The starting design is an 82-residue minibinder modelled against a short-chain dehydrogenase/reductase from a Flavobacteriaceae bacterium.

Target sequence: MQVVFITGGSTGIGKATGALLQSSGYKVIGTSRSPDRYKNHPFPLVQMDLHDASSIEKAVQTVISQHGQIDVLINNAGKGIVGL

Starting design: EIEVRLRKGVISVDASEKEVSDIVKKKNKNILVITIDFTYFPSGLEEVFVEEETTSDEKKKKEQSSIVKLIMEFLMKLIKNL

This is the structural model for those sequences.
Amino acid sequence: MQVVFITGGSTGIGKATGALLQSSGYKVIGTSRSPDRYKNHPFPLVQMDLHDASSIEKAVQTVISQHGQIDVLINNAGKGIVGL
Amino acid sequence: EIEVRLRKGVISVDASEKEVSDIVKKKNKNILVITIDFTYFPSGLEEVFVEEETTSDEKKKKEQSSIVKLIMEFLMKLIKNL
């Protein structure tokens, strides 16, 4: 089973893409600065802050420890598009 | 006038996205990196970038191609509904 790590997948297109991939048989993990804000999210979120390198290292290691590896990285930084 | 383009190769990403990619590549091998770059434009142009980290494993290559196609087809449909 392939493991997909999506940055910024808590809302918007990243969330929709992650949900599609999970329903297609991929193991999806997204990120959020505040994962506790997203109850009933279709796939797990790990805490990560793109402005904090140690949080990036920790988040990646958490995913690898829990799932074995990361096979696909989706960079979905949410380029400031609001209301689309 | 919404357009989704698939582009292959390494793109210029901000430092934070590069740092995530570097850390993931350091800890994993044969990783596929996909960058979704949606920028607000008056014309509605959207771009999806794929950085292919091709493995020599033919089965892995086919799996990577399948996920790219799935994502592109989905994004084209999703954007047309905006």
């Amino acid at each position: 089973m392939q493991v997909v790590f999506i940055t910024g997948g808590s809302t918007g297109i990243g969330k929709a893409t992650g949900a599609l991939l999970q329903s297609s048989g991929y193991k999806v993990i997204g990120t959020s600065r505040s994962p506790d804000r997203y109850k009933n999210h279709p796939f797990p979120l790990v805490q990560m802050d793109l402005h904090d390198a140690s949080s990036i290292e920790k988040a990646v290691q958490t995913v690898i420890s829990q799932h074995g590896q990361i096979d696909v990285l989706i960079n979905n930084a949410g380029k400031g598009i609001v209301g689309l | 006038e919404i357009e989704v383009r698939l582009r292959k190769g390494v793109i210029s990403v901000d430092a934070s996205e590069k740092e995530v990619s570097d850390i993931v590549k350091k800890k994993n091998k044969n990783i596929l990196v996909i960058t979704i770059d949606f920028t607000y434009f008056p014309s509605g142009l959207e771009e999806v970038f794929v950085e292919e980290e091709t493995t020599s494993d033919e089965k892995k290559k086919k799996e990577q191609s399948s996920i790219v196609k799935l994502i592109m087809e989905f994004l084209m449909k999703l954007i047309k509904n905006l």

The binder's second strand pairs with the target strand running from V72 to N75. On one side, the binder's first helix lies against target I56, E57 and V60; on the other, its second helix covers target A16, T17, L20 and L21. All structures and effects on binding here are computed by a structure prediction model, not measured.

Each design makes replacements in the binder and is compared with the parent sequence, the best design up to that point.

## Design 1

Would swapping the parent sequence for the I31→K/T35→N/F38→Y variant improve our hit?

Prediction: No, a large setback. In the parent, binder loop residue I31 rests on target I70, D71 and V72, while strand residues T35 and F38 meet target N75 and I13. The variant cannot be placed reliably. Making hydrophobic contacts more polar may be costly, but no single replacement can be blamed.

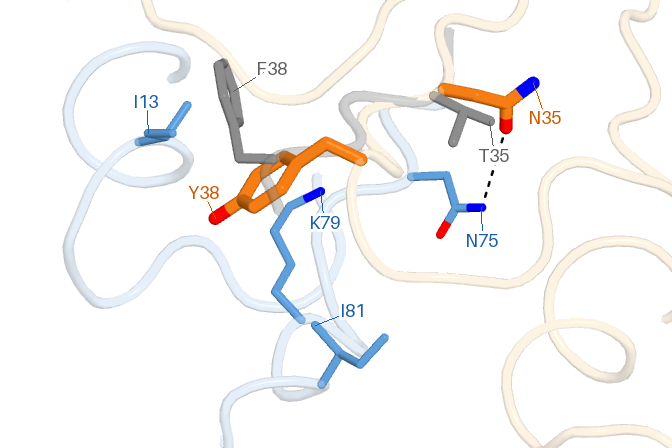
F38→Y and T35→N near target I13, N75, K79 and I81, with old side chains gray, new ones orange and target residues blue. Only one of the repeated predictions is pictured each time, with dashes for its possible hydrogen bonds; the text goes by what most predictions agree on, which may be fewer bonds.

## Design 2

If K27→G/F74→Y went into the binder, would the complex be more or less stable?

Prediction: Less stable. Binder K27, in the first helix, forms a salt bridge with target E57 and a hydrogen bond with Q61. Glycine loses both and only grazes target I64. Binder Y74 keeps phenylalanine's contacts with target A16, T17 and L20, so the missing lysine is the more visible explanation, though the added hydroxyl could contribute.

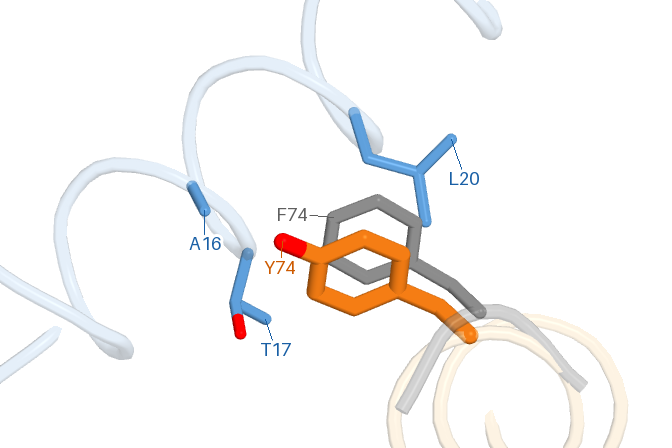
F74→Y beside target A16, T17 and L20.

## Design 3

Is D14→P/E17→D expected to increase the binder's affinity?

Prediction: No; essentially no change is expected. The shorter D17 in the binder's first helix still touches target N75 but loses the salt bridge with K79. Binder P14 brushes the target loop from G78 to G80, where aspartate had no steady contact. The salt bridge may matter little, or the proline may offset its loss.

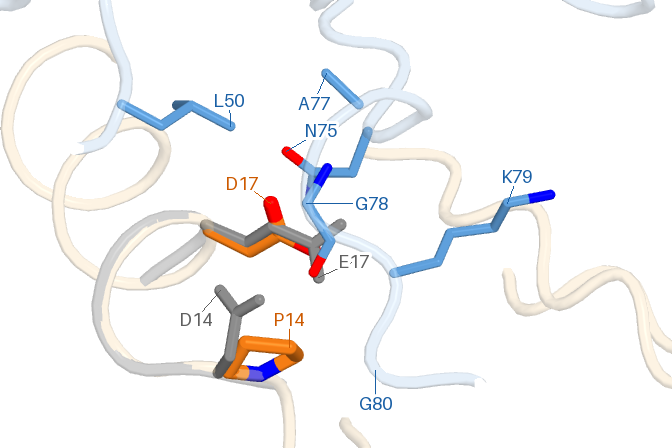
E17→D and D14→P near target N75, G78, K79 and G80.

## Design 4

Would F38→M/I71→N improve on the parent sequence?

Prediction: No, a large setback. Binder F38 normally covers target I13, and binder I71, in the second helix, meets target L21. No dependable complex emerges for the variant. Methionine remains hydrophobic, so the polar asparagine beside a leucine is the likelier, though unproven, problem.

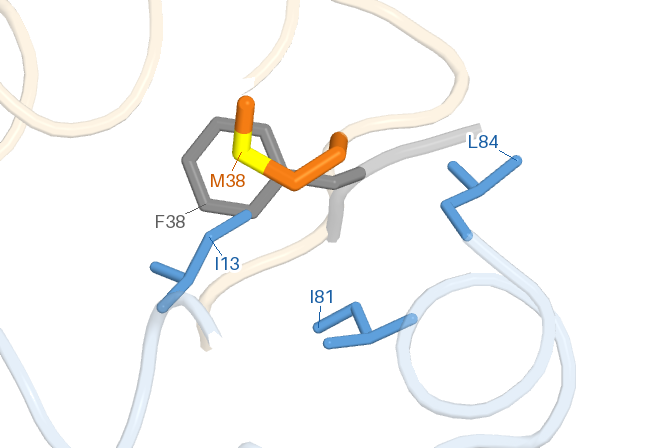
F38→M near target I13, I81 and L84.

## Design 5

With E17→K/E63→L, would the complex be more or less stable?

Prediction: More stable. Binder K17 gives up the salt bridge with target K79, but makes a backbone hydrogen bond to N75 and lies along N75, N76 and A77. In the binder's second helix, E63 touches only target Q2, whereas leucine also reaches Y26 and V72, whose ring and branched side chain suit a nonpolar partner.

Either gain could explain the result, which comes despite lost hydrogen bonds to target L50, N75 and Q61 from other binder residues. This design becomes the parent sequence.

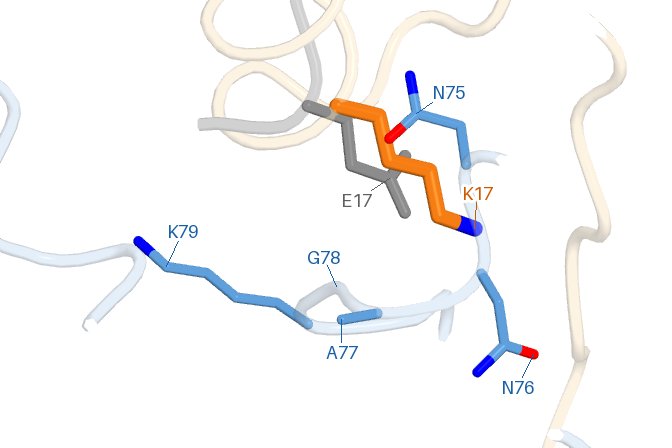
E17→K along target N75, N76, A77, G78 and K79.

## Design 6

Is I36→M/I71→E expected to raise affinity?

Prediction: No; a large decrease is expected. Binder I36 sits against target I74 and pairs its backbone with N75, while binder I71 now contacts target T17. The model finds no convincing placement for the variant. Methionine may fit the strand less well, and glutamate brings charge to a largely nonpolar helix face.

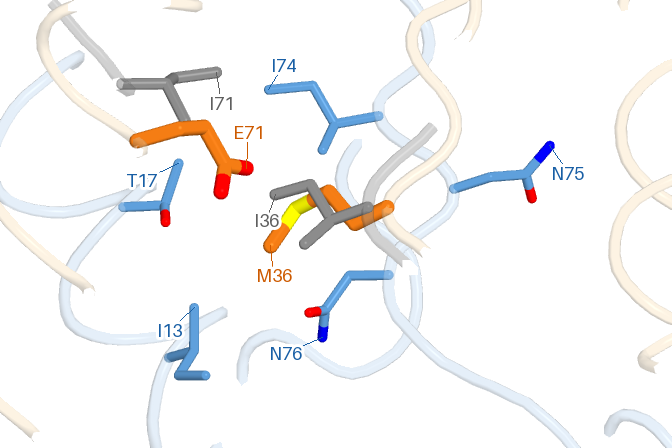
I36→M and I71→E near target I13, T17, I74 and N75.

## Design 7

Would trading the parent sequence for N28→L/I71→A improve our hit?

Prediction: No, a large setback. In the binder loop, L28 forfeits asparagine's hydrogen bond to the backbone of target I70 but rests on both I64 and I70. Binder A71 loses the contact with target T17, and binder I67 comes away from target V72. With asparagine and glutamate also appearing in poor designs, position 71 seems to need a sizeable hydrophobic side chain.

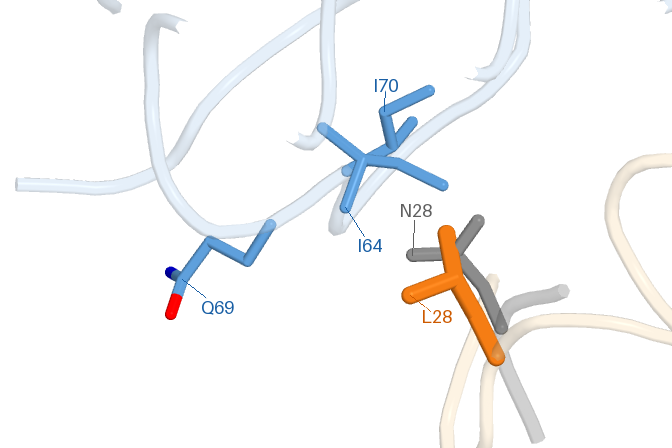
N28→L beside target I64, Q69 and I70.

## Design 8

Would D14→G/V33→I/L78→W make the complex more or less stable?

Prediction: About equally stable. Binder G14 loses the hydrogen bond that D14 makes to the backbone of target K79 in this parent. Binder I33 still meets target L73, and binder W78 still meets target I13. The larger side chains find no new partners, which may be why they bring no net benefit. The parent stays.

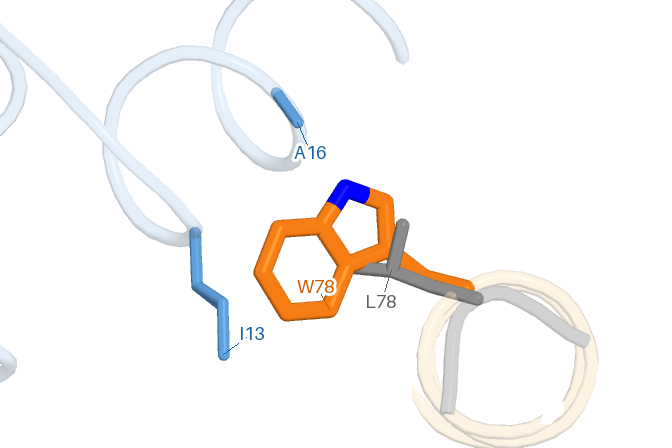
L78→W near target I13 and A16.

## Design 9

Should T35→A/F74→G/L75→E increase affinity?

Prediction: No; a large decrease is expected. In the parent, binder T35 touches target N75, binder F74 covers target A16 and L20, and binder L75 grazes target I13. The variant has no well-defined binding position. Glycine strips away a hydrophobic side chain and tends to weaken helices, while glutamate adds charge next door; all three replacements may contribute.

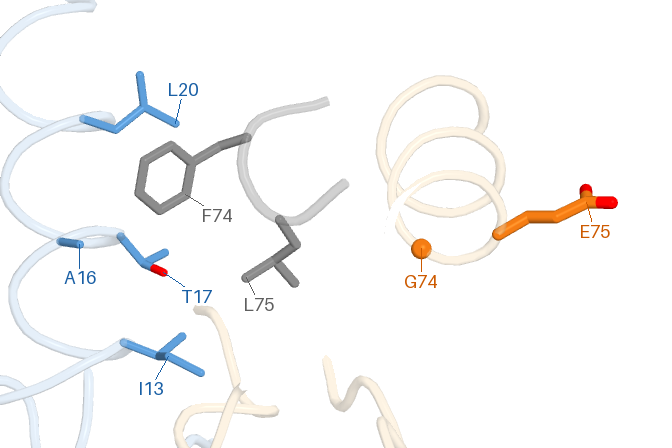
F74→G and L75→E, laid onto the parent's pose, near target I13, A16, T17 and L20.

## Design 10

Would switching to K17→N/L32→Y give us a better hit?

Prediction: No, a large setback. Binder N17 touches only target N75, losing lysine's backbone hydrogen bond and its reach to N76 and A77. Binder Y32 preserves the strand pairing with target D71 and L73 and the contact with V72. Nearby binder I67, however, loses its own contact with target V72. Both the shortened reach and crowding by the ring are plausible causes.

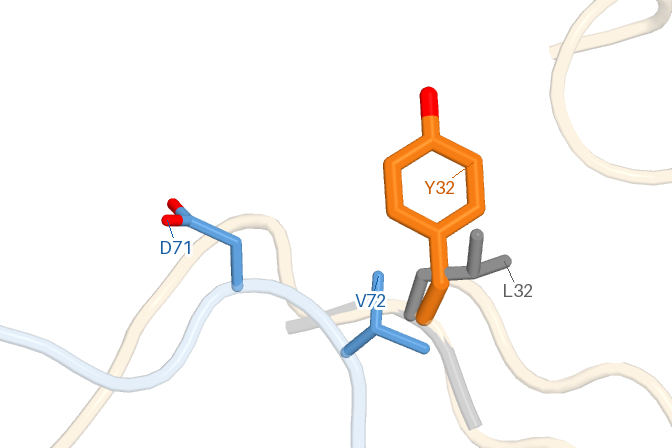
L32→Y beside target D71 and V72.

## Design 11

If N30→L/I31→L went into the binder, would the complex gain or lose stability?

Prediction: Much less stable. The binder loop appears to shift. Its L30, replacing an asparagine that only skims target D71, takes over the contacts of I31 with target I70, V72 and L73. Binder L31 instead lies against target D71 and pairs with its backbone. The patch stays covered, so contacts alone do not explain the drop; the rearranged loop may be strained.

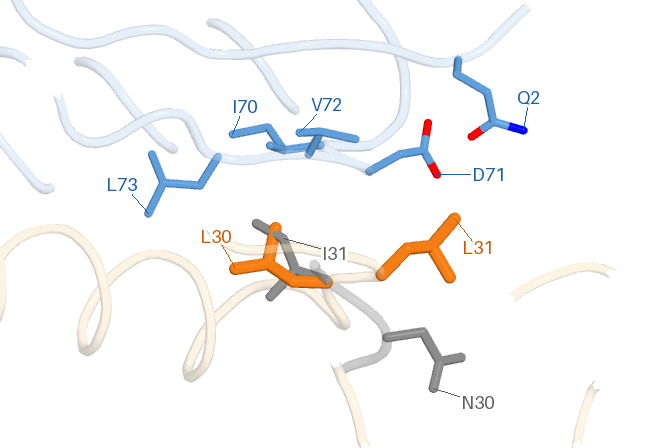
I31→L and N30→L near target I70, D71, V72 and L73.

## Design 12

Is I34→Y/F38→K expected to increase affinity for the target?

Prediction: No; a decrease is expected. Binder Y34 maintains the backbone pairing with target L73 and N75 and adds a contact with V72. Binder K38 only brushes target I13 and G80, where phenylalanine sat against I13. A charged side chain may suit that spot poorly, or the tyrosine may crowd the paired strands.

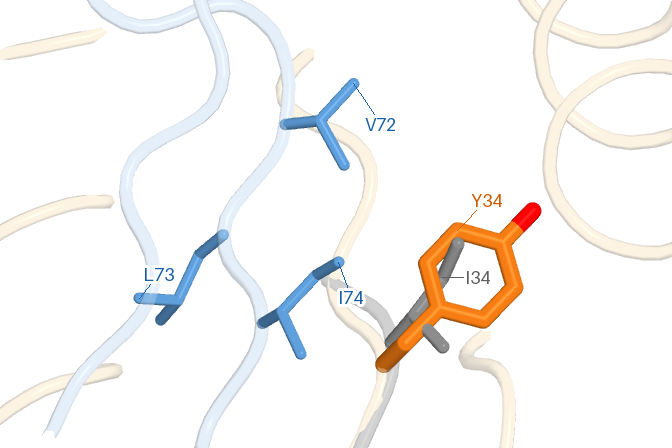
I34→Y beside target V72, L73 and I74.

## Design 13

Would swapping the parent sequence for N28→L/K77→Y improve our hit?

Prediction: Yes, an improvement. Binder L28 again exchanges a hydrogen bond for hydrophobic contact with target I64 and I70. Position 77, in the binder's second helix, has no steady target contact as either lysine or tyrosine. Leucine offers the more direct explanation, although tyrosine could act indirectly.

Design 7 shares this parent and N28→L, which points to I71→A as its likely weakness. The present design becomes the parent sequence.

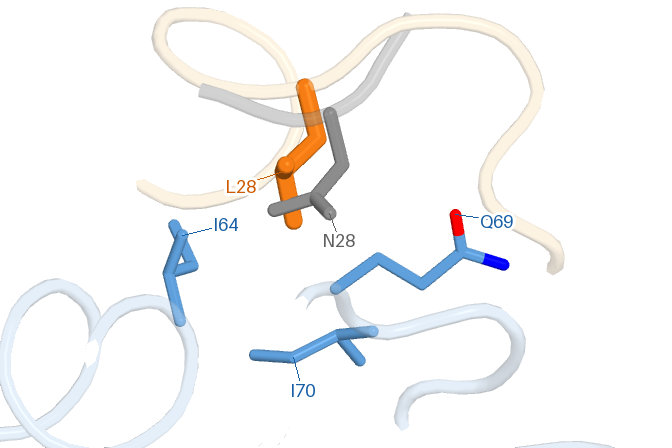
N28→L beside target I64, Q69 and I70.

## Design 14

With I23→T/L75→A, would the complex be more or less stable?

Prediction: Much less stable. Binder I23 holds the first helix against target I56 and E57, while binder L75 lightly touches target I13. The variant cannot be positioned with confidence. Both replacements remove hydrophobic bulk, which may loosen the interface or the binder's own fold.

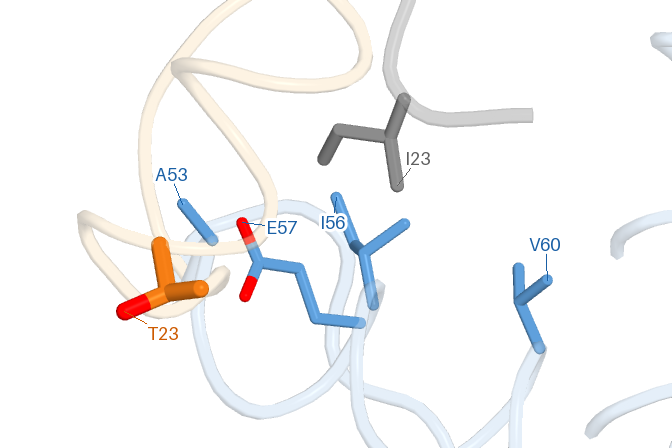
I23→T, laid onto the parent's pose, near target A53, I56, E57 and V60.

## Design 15

Is K17→D/L32→G/F38→P expected to raise affinity?

Prediction: No; a large decrease is expected. In the parent, binder K17 lies along target N75 and N76, binder L32 pairs with target D71 and L73, and binder F38 meets target I13. No reliable complex is found. Aspartate at 17 is tolerated in design 3, on a different parent, so suspicion falls more on flexible glycine and kink-forming proline within the pairing strand.

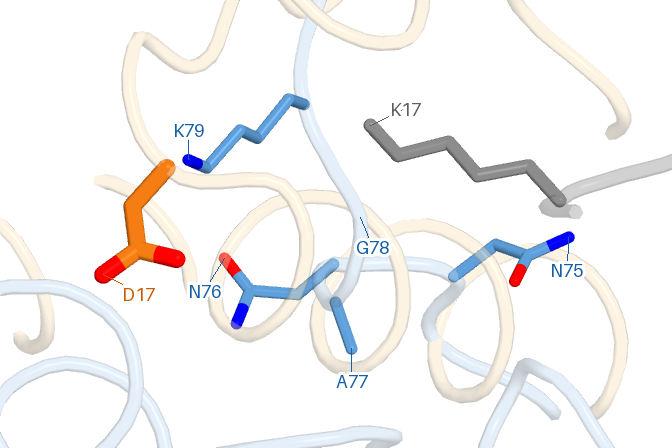
K17→D, laid onto the parent's pose, near target N75, N76, A77, G78 and K79.

## Design 16

Would S16→G/E46→I/F74→L improve on the parent sequence?

Prediction: Yes, an improvement. Binder G16 only grazes target L50 and K79, where serine rested on L50. Binder I46, in the third strand, gains a faint contact with target I13, and binder L74 covers target A16, T17 and L20 just as phenylalanine did.

Elsewhere, binder F38 leaves target I13, binder D14 and K17 reach target G78, and binder E19 forms a salt bridge with target K79. A closer fit to this target loop may explain the gain, but no replacement is isolated. All three enter the parent sequence.

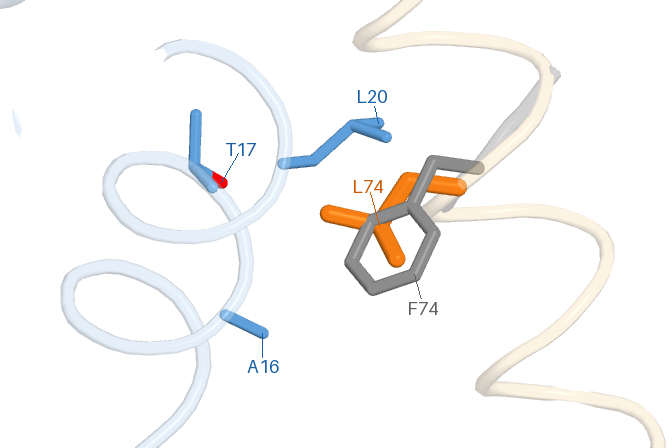
F74→L beside target A16, T17 and L20.

## Design 17

If L6→Y/L32→G went into the binder, would the complex be more or less stable?

Prediction: Much less stable. Binder L6, in the first strand, has no steady target contact, whereas binder L32 pairs with target D71 and L73 and rests on V72. As in design 15, a variant carrying G32 has no trustworthy placement. Glycine probably weakens the strand pairing, though tyrosine could also disturb the binder's fold.

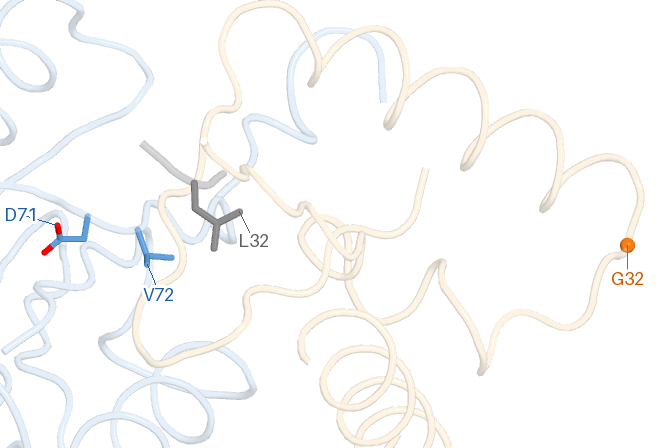
L32→G, laid onto the parent's pose, beside target D71 and V72.

## What the predictions favor

The best overall is design 16, carrying S16→G/E17→K/N28→L/E46→I/E63→L/F74→L/K77→Y. It is predicted to bind far better than the starting design, with a confidently modelled interface.

Final design: EIEVRLRKGVISVDAGKKEVSDIVKKKLKNILVITIDFTYFPSGLIEVFVEEETTSDEKKKKLQSSIVKLIMELLMYLIKNL

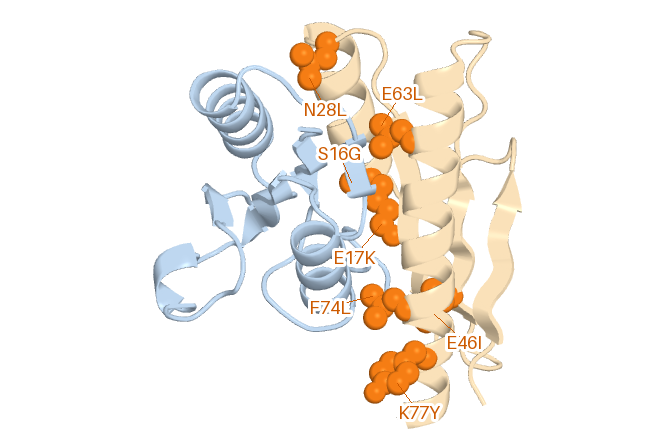
The final complex, with the target pale blue, the binder pale orange and side chains that differ from the start as orange spheres.

The predictions favor a paired strand flanked by hydrophobic helix faces. Binder L32, I34 and I36 hydrogen-bond through their backbones to target D71, L73 and N75, with binder I31 covering target I70, V72 and L73. Aliphatic side chains at binder positions 20, 23, 24 and 28 cover target I56, V60, I64 and I70. Those at 63, 67, 70, 71 and 74 cover target A16, T17, L20, L21, Y26 and V72.

Polar contacts sit at the edges. The favored arrangement has binder K27 paired with target E57 and Q61, a long lysine at binder position 17 along target N75 to G78, and binder D14 and E19 engaging target K79.

Because replacements always come in groups, the cautions are inferences. The predictions argue against small or polar residues at binder position 71, lost hydrophobic bulk at 23 and 75, glycine at 27, 32 or 74, proline or added aromatic bulk in the pairing strand, and disturbing the loop at 30 and 31.